# Fitting a nanobody to an acidic loop and its neighboring strands

How does a binder grip a surface crowded with carboxylates? Acidic side chains are comfortable in water, and anything that covers them has to offer hydrogen bonds or positive charge in return. That was the problem posed by our target, an intracellular proteinase inhibitor BsuPI domain-containing protein from Halolamina, where an acidic loop lay beside strands carrying both charged and nonpolar residues.

Here is the target: MLETSLRSQRRDGALAFDLTVENRGDDPVELTFPDAQRLRVSLYPADADGEAAPIWRSDADRMFAQVLGSETIPAGESVTFSTAWKEPEPGEYHAVGEMTCQDRDVTAEETVLI

And here is the starting nanobody: ELQLVESGGGLVQAGGSLTVSCAASGFIFKFYSFGWSRQAPGKERELVAYIRSSGRTEYEDTVKGRFTISRDNAKNTLYLQMNSLKPEDTAMYYCARRAPYASNRFYWGQGTQVTVSG

Computed backbone of the complex, before any changes:
Amino acid sequence: MLETSLRSQRRDGALAFDLTVENRGDDPVELTFPDAQRLRVSLYPADADGEAAPIWRSDADRMFAQVLGSETIPAGESVTFSTAWKEPEPGEYHAVGEMTCQDRDVTAEETVLI
Amino acid sequence: ELQLVESGGGLVQAGGSLTVSCAASGFIFKFYSFGWSRQAPGKERELVAYIRSSGRTEYEDTVKGRFTISRDNAKNTLYLQMNSLKPEDTAMYYCARRAPYASNRFYWGQGTQVTVSG
């Protein structure tokens, strides 16, 4: 029902990440959130596994307003959420992007070479 | 889009063998570690076997030597071979994918019933 993709590209010296979520179903999808955060991106070295700590996480040292929220994705529509690694270092990485919603697992992954 | 679908459960006589499997989709299988958990009626769910992305395995003491967890990264499939089954092994068996980032959290499948009679 939901289709997800994670893309990265260099933008103004940073490495930008875009998570796109498409509702291919016939009904709206509502996602609920415990705070203002919507997207988390975690980077791992290409040969690490998911048990290792990420070398970078988009929400490290960030604060989010503690307000409940929701995002509704109408049938047939897409939404895109973005974040950036402002001082990227060269290397090959495994990127995991996820929405921080409570209701379901909304994730995408990409191999990143920079 | 994460899916974990267990199969292969059934009724087996004590002393018998059974293999359960878990088909995974919606994520890059080889990146993750997996486990098999079980829950018997009236008991808490317990992790009985664990396999890392590297292939290294760990087992709960009560199943060591009888159960073998394995993974096939090419088929995105996790297996649990259960030998020398006992009535105490009767439980719902769940495929579990570890959450990333050195977490103790797991995402679970729907489970497959294993019943050991005799």

Numbering runs sequentially along each chain, without an antibody scheme. Keep in mind that every structure and binding outcome here was computed, and none was measured.

At the start, the nanobody's CDR1 reached from the target's loop, around D49 and G50, to its strand residues H94 and E109. Binder residues S33, Y50, R52 and R98 gathered around target E51, and the far end of CDR3 lay against target D105.

## The acidic loop and the strands beside it

The first candidate carried F31Y, in CDR1. What this substitution did, basically, was reduce predicted binding. Binder F31 had nestled among target Y44, A48, D49, G50 and H94, with a hydrogen bond between its backbone and that of G50. Tyrosine adds only a hydroxyl, yet the nanobody could no longer be placed reliably. Perhaps the pocket had no room or partner for that polar group. F31 stayed.

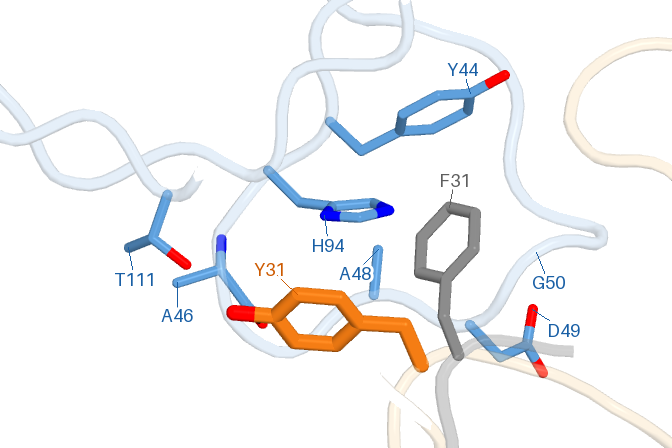
F31Y is shown among target residues including Y44, G50 and H94, with the old side chain gray, the new one orange and the target's residues blue. Dashes in these pictures mark polar contacts in a single prediction; the discussion ignores those that don't recur across predictions.

Next came I28T in CDR1 with P100G in CDR3. With these in place, modelled binding was weaker than for the starting design, and both were dropped. Binder I28 had rested on target H94 and E109, while P100 had grazed target Y44 and G50. No dependable binding arrangement emerged. Glycine may have loosened CDR3, but this candidate could not separate the two substitutions.

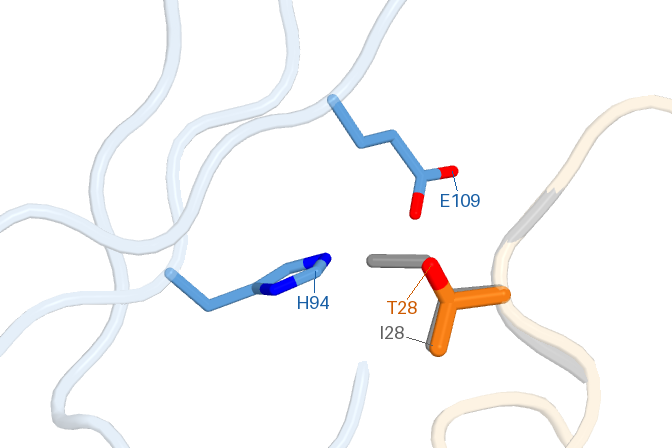
I28T is shown with target H94 and E109, the variant laid onto the earlier design's pose.

With S53G, in CDR2, the nanobody was predicted to rank alongside the starting design as a binder. The serine had touched and hydrogen-bonded to target D49, whereas glycine hardly reached it. Meanwhile, binder R52 settled against target E51, which may have offset the loss. The substitution was not kept.

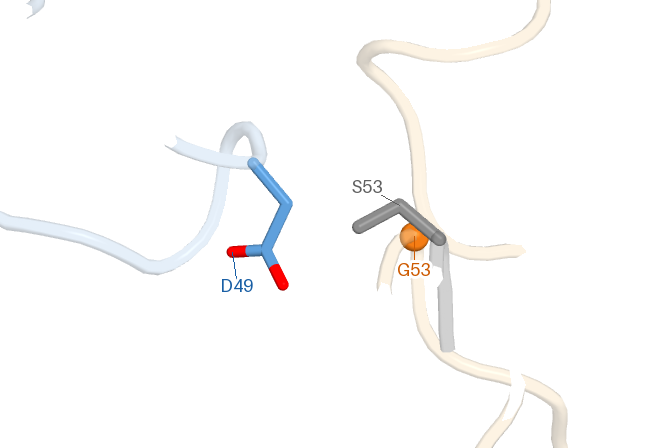
S53G is shown beside target D49.

Then F31Y was paired with A102R, in CDR3. One would expect this candidate to bind more weakly than the starting design, which remained the best design so far. Binder A102 had only brushed target G50 and E51. An arginine near an acidic loop sounds attractive, but neither it nor the tyrosine replacing F31 could be positioned with any certainty. Since F31Y had lost ground alone, the arginine's own effect remained unclear.

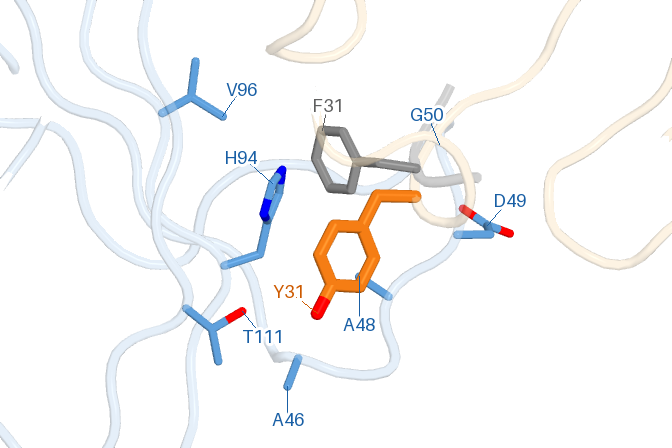
F31Y is shown with target residues including D49, G50, H94 and V96.

## The strand residues around target D105 and E109

The next candidate carried Y107W, at the end of CDR3. What it did was boost predicted binding, and it became the best design so far. The tyrosine had lain against target D105, and the larger tryptophan covered target R104 as well. Elsewhere, binder R97 gained a salt bridge to target D105, binder R105 hydrogen-bonded to the backbone of target Q102, and binder R52 leaned on target E51. The broader ring plausibly seated this edge so that nearby arginines could find partners.

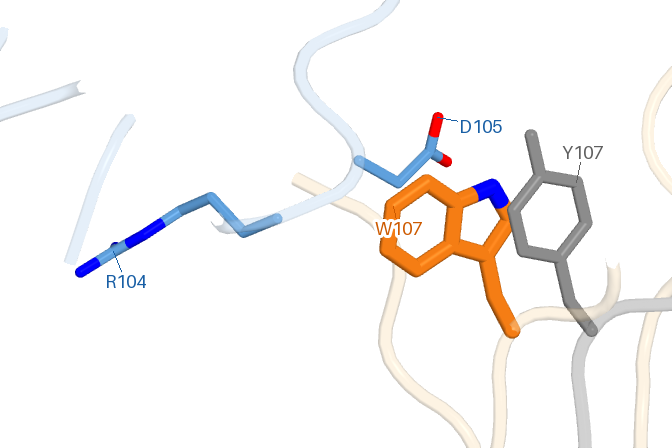
Y107W is shown with target R104 and D105.

Onto that design went I28T and P100L. With both in place, computed binding was about the same as for the best design so far. Binder T28 traded isoleucine's packing against target H94 and E109 for hydrogen bonds to E109. Binder L100 pressed against target G50 and V96, where proline had made only glancing contact. Gains and losses may have cancelled, and the pair was set aside.

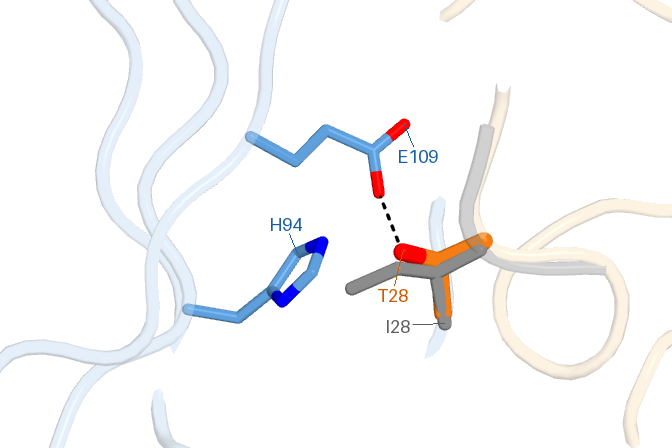
I28T is shown beside target H94 and E109.

With I28T and S53G together, the nanobody was predicted to rank above the best design so far, and both were carried forward. This time T28 kept contact with target H94 while hydrogen-bonding to target E109, as suits a side chain with both a methyl and a hydroxyl. Binder G53 gave up serine's bond to target D49, but the backbone of binder S54 supplied one instead. S53G alone had been neutral in an earlier design, so I would credit only the combination.

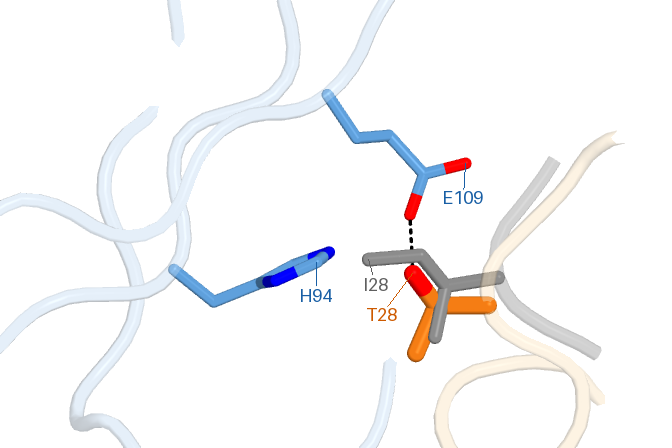
I28T is drawn with its target neighbors H94 and E109.

Then came Y32W, in CDR1. One would expect this candidate to bind more tightly than the best design so far, and it was kept. The tyrosine had both leaned on target E109 and hydrogen-bonded to it. Tryptophan, whose ring NH can also donate a hydrogen bond, preserved those interactions and reached target V96. The likely benefit was extra nonpolar contact without abandoning the carboxylate.

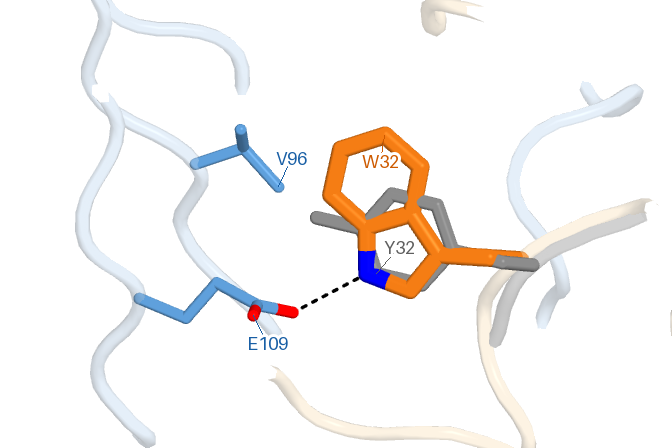
Y32W is shown with target V96 and E109.

The following candidate combined S33G, in CDR1, with the reversal W107Y. Basically, the pair reduced predicted binding. Glycine removed serine's hydrogen bond to target E51, although binder Y50 gained packing there. Tyrosine at binder position 107 no longer covered target R104, and binder R105 lost its bond to target Q102. The earlier gain from Y107W suggested that reversing it contributed, leaving the share of S33G unknown. S33 and W107 stayed.

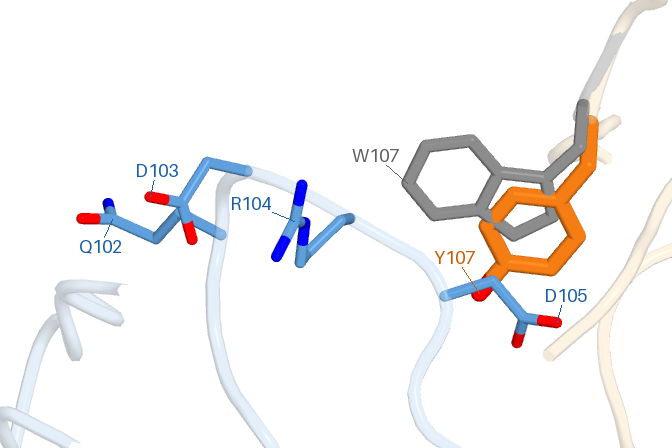
W107Y is shown with target Q102, D103, R104 and D105.

## The patch around target Y44, G50 and V96

F31Y was then tried alone on the design carrying T28, W32, G53 and W107. With it in place, modelled binding was far weaker than for the best design so far, and it was discarded. Binder F31 had been lodged among target Y44, D49, G50, H94 and V96. With tyrosine, no convincing placement emerged, so the changes nearby had apparently not made the hydroxyl acceptable.

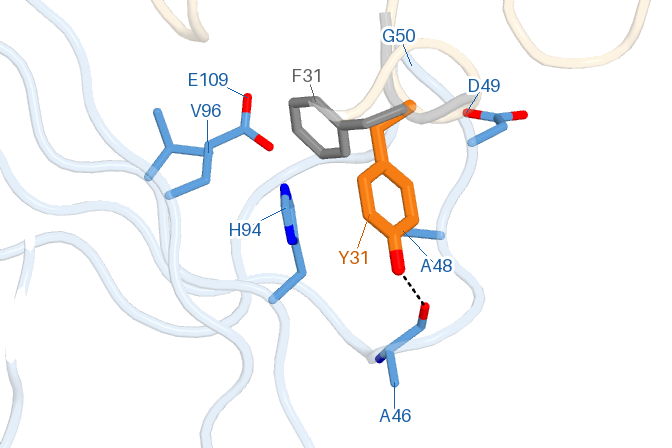
F31Y is drawn among target residues including G50, H94, V96 and E109.

What about a nonpolar replacement, F31I? With that substitution, the nanobody was predicted to rank far below the best design so far. Again the phenylalanine's contacts gave way to an uncertain binding position, and F31 was retained. Added polarity could not explain this result. Taking tyrosine and isoleucine together, I would infer that the pocket favored a flat aromatic ring with an unsubstituted tip.

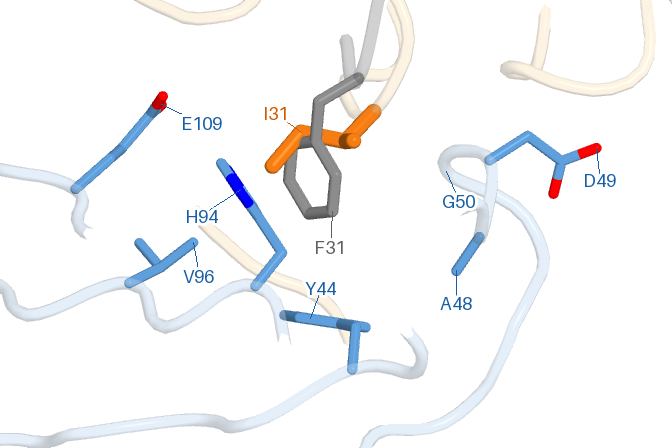
F31I is shown with target residues including Y44, G50, H94 and V96.

Next, P100L appeared on its own. This candidate was expected to bind more tightly than the best design so far, and it took that place. Proline had only skimmed target Y44, G50 and E98, while leucine made firm contact with target Y44, G50 and V96. Its longer nonpolar side chain probably filled space that proline had left open. Recall that it had brought no net gain alongside I28T in an earlier design, so context may have mattered.

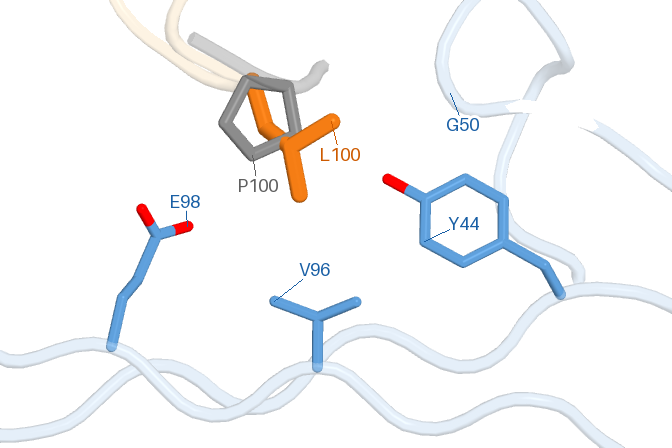
P100L is shown with target Y44, G50, V96 and E98.

Then came Y50N, in CDR2, together with L100Q. What these did was sharply reduce predicted binding, and neither was kept. The short asparagine lost the hydrogen bond that binder Y50 had made to target E51. Glutamine lost leucine's packing and merely brushed target G50. A polar interaction and a nonpolar one disappeared together, so either or both could have been responsible.

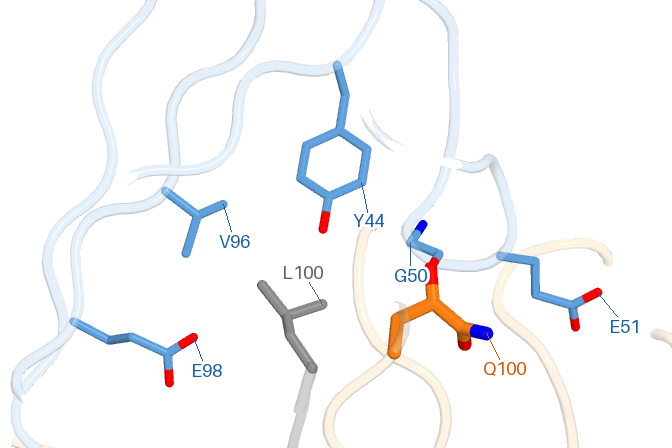
L100Q is shown with target Y44, G50, E51, V96 and E98.

## Along the binder's CDR3 and CDR1

With R105K in place, in CDR3, computed binding was about the same as for the best design so far. The arginine had rested against target Q102 and hydrogen-bonded to its backbone, whereas lysine scarcely touched it. That contact seemed to contribute little, although the positive charge, which both residues carry, went untested. The binder kept R105.

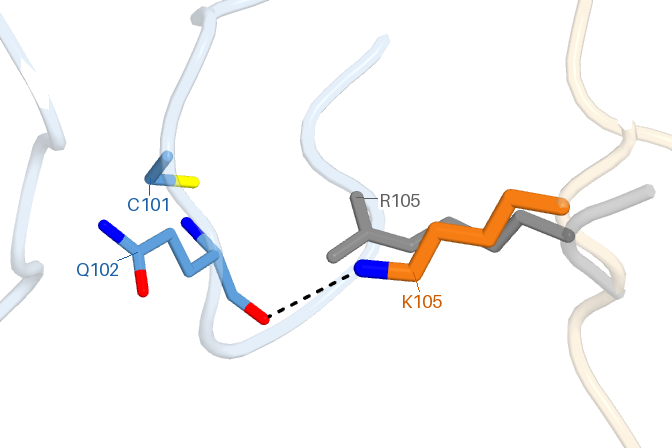
R105K is shown beside target C101 and Q102.

With W32V, the nanobody was predicted to rank far below the best design so far, and W32 stayed. The tryptophan had spanned target V96 and E109, and with valine the complex had no trustworthy arrangement. Both tyrosine and tryptophan had offered a ring and a hydrogen bond to E109. Valine offered neither, which may explain the drop.

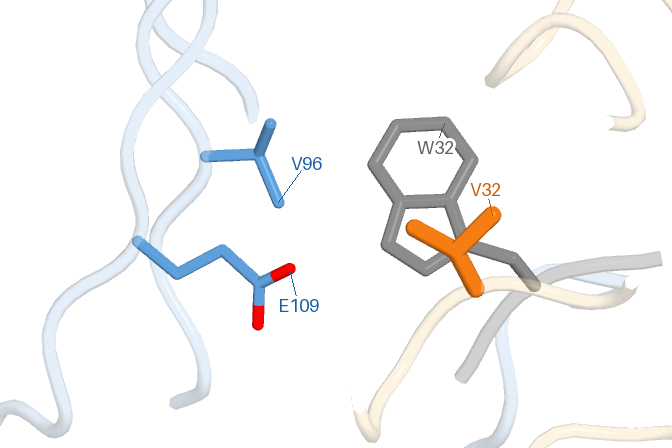
W32V is shown with target V96 and E109.

F31Y then came up again, now in the presence of L100. One would expect this candidate to bind far more weakly than the best design so far, and it too was dropped. F31 had still occupied its pocket between the target's loop and strands, while the tyrosine version could not be located reliably. That fitted the idea of a pocket intolerant of the hydroxyl.

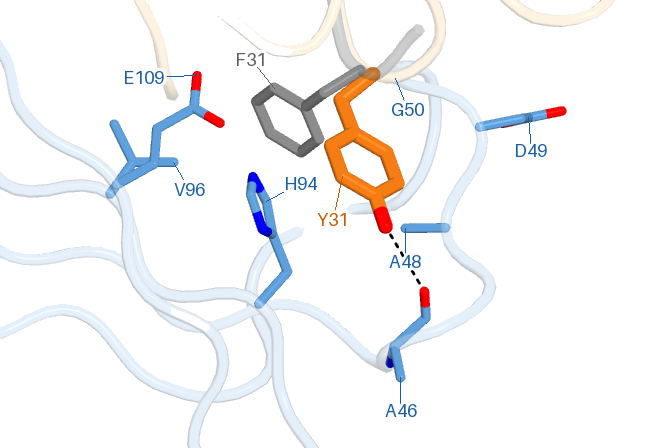
F31Y is shown near target residues including A48, D49, G50, H94 and V96.

Another candidate paired F34L, in CDR1, with A99G, in CDR3. What the pair did was boost predicted binding, and both were kept. Neither position made lasting contact with the target before or after, so direct contacts did not explain the gain. Nearby, binder F31 picked up target A48, and binder Y101 gained contact with target A52 and a backbone hydrogen bond to target G50. Yet binder R52 lost its salt bridge to target E51, and binder L100 withdrew from target Y44 and G50. The binder's loops may have resettled, though neither substitution could be singled out.

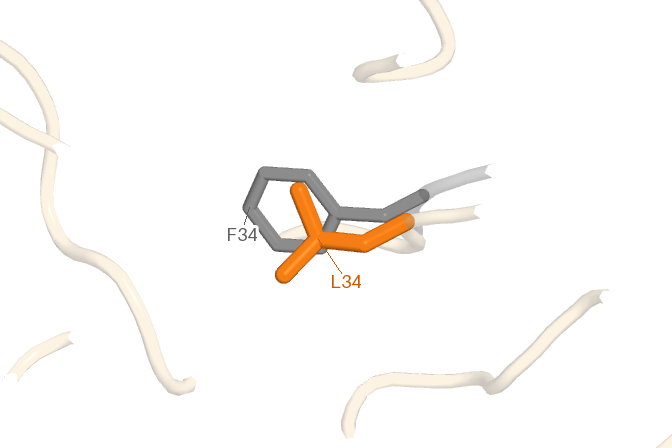
F34L is shown with no target residue close enough to be drawn.

## The whole interface

That candidate was the best design overall, carrying I28T, Y32W, F34L, S53G, A99G, P100L and Y107W. It was predicted to bind far better than the start, and its interface was modelled with confidence.

Here is its sequence: ELQLVESGGGLVQAGGSLTVSCAASGFTFKFWSLGWSRQAPGKERELVAYIRGSGRTEYEDTVKGRFTISRDNAKNTLYLQMNSLKPEDTAMYYCARRGLYASNRFWWGQGTQVTVSG

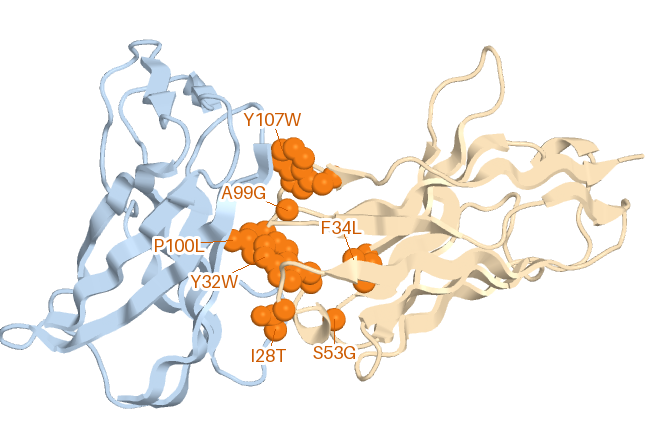
The whole final complex is shown with the target pale blue, the binder pale orange and the side chains that differ from the start as orange spheres.

So what did this target want from a binder? The predictions most clearly favored phenylalanine at binder position 31, between the target's acidic loop and its Y44, H94 and V96. At binder position 32 they favored an aromatic hydrogen-bond donor, preferably tryptophan, spanning target V96 and E109. They also preferred nonpolar leucine at binder position 100, against target V96, and tryptophan's broad ring at 107, over target R104 and D105.

Around that packing, the favored design gave the carboxylates partners. Binder S33, Y50 and R98 served target E51, binder T28 served target E109, binder R97 served target D105, and the binder's backbone at 53 and 54 served target D49. Binder Y101 lay along the target's loop. The individual worth of these contacts was less certain, and L34 and G99 were supported only as a pair.

The predictions argued against tyrosine or isoleucine at binder position 31, valine at 32, and the combination of asparagine at 50 with glutamine at 100. Acidic as this site was, they favored closely fitting rings and nonpolar contact, with hydrogen-bond donors placed where the carboxylates could reach them.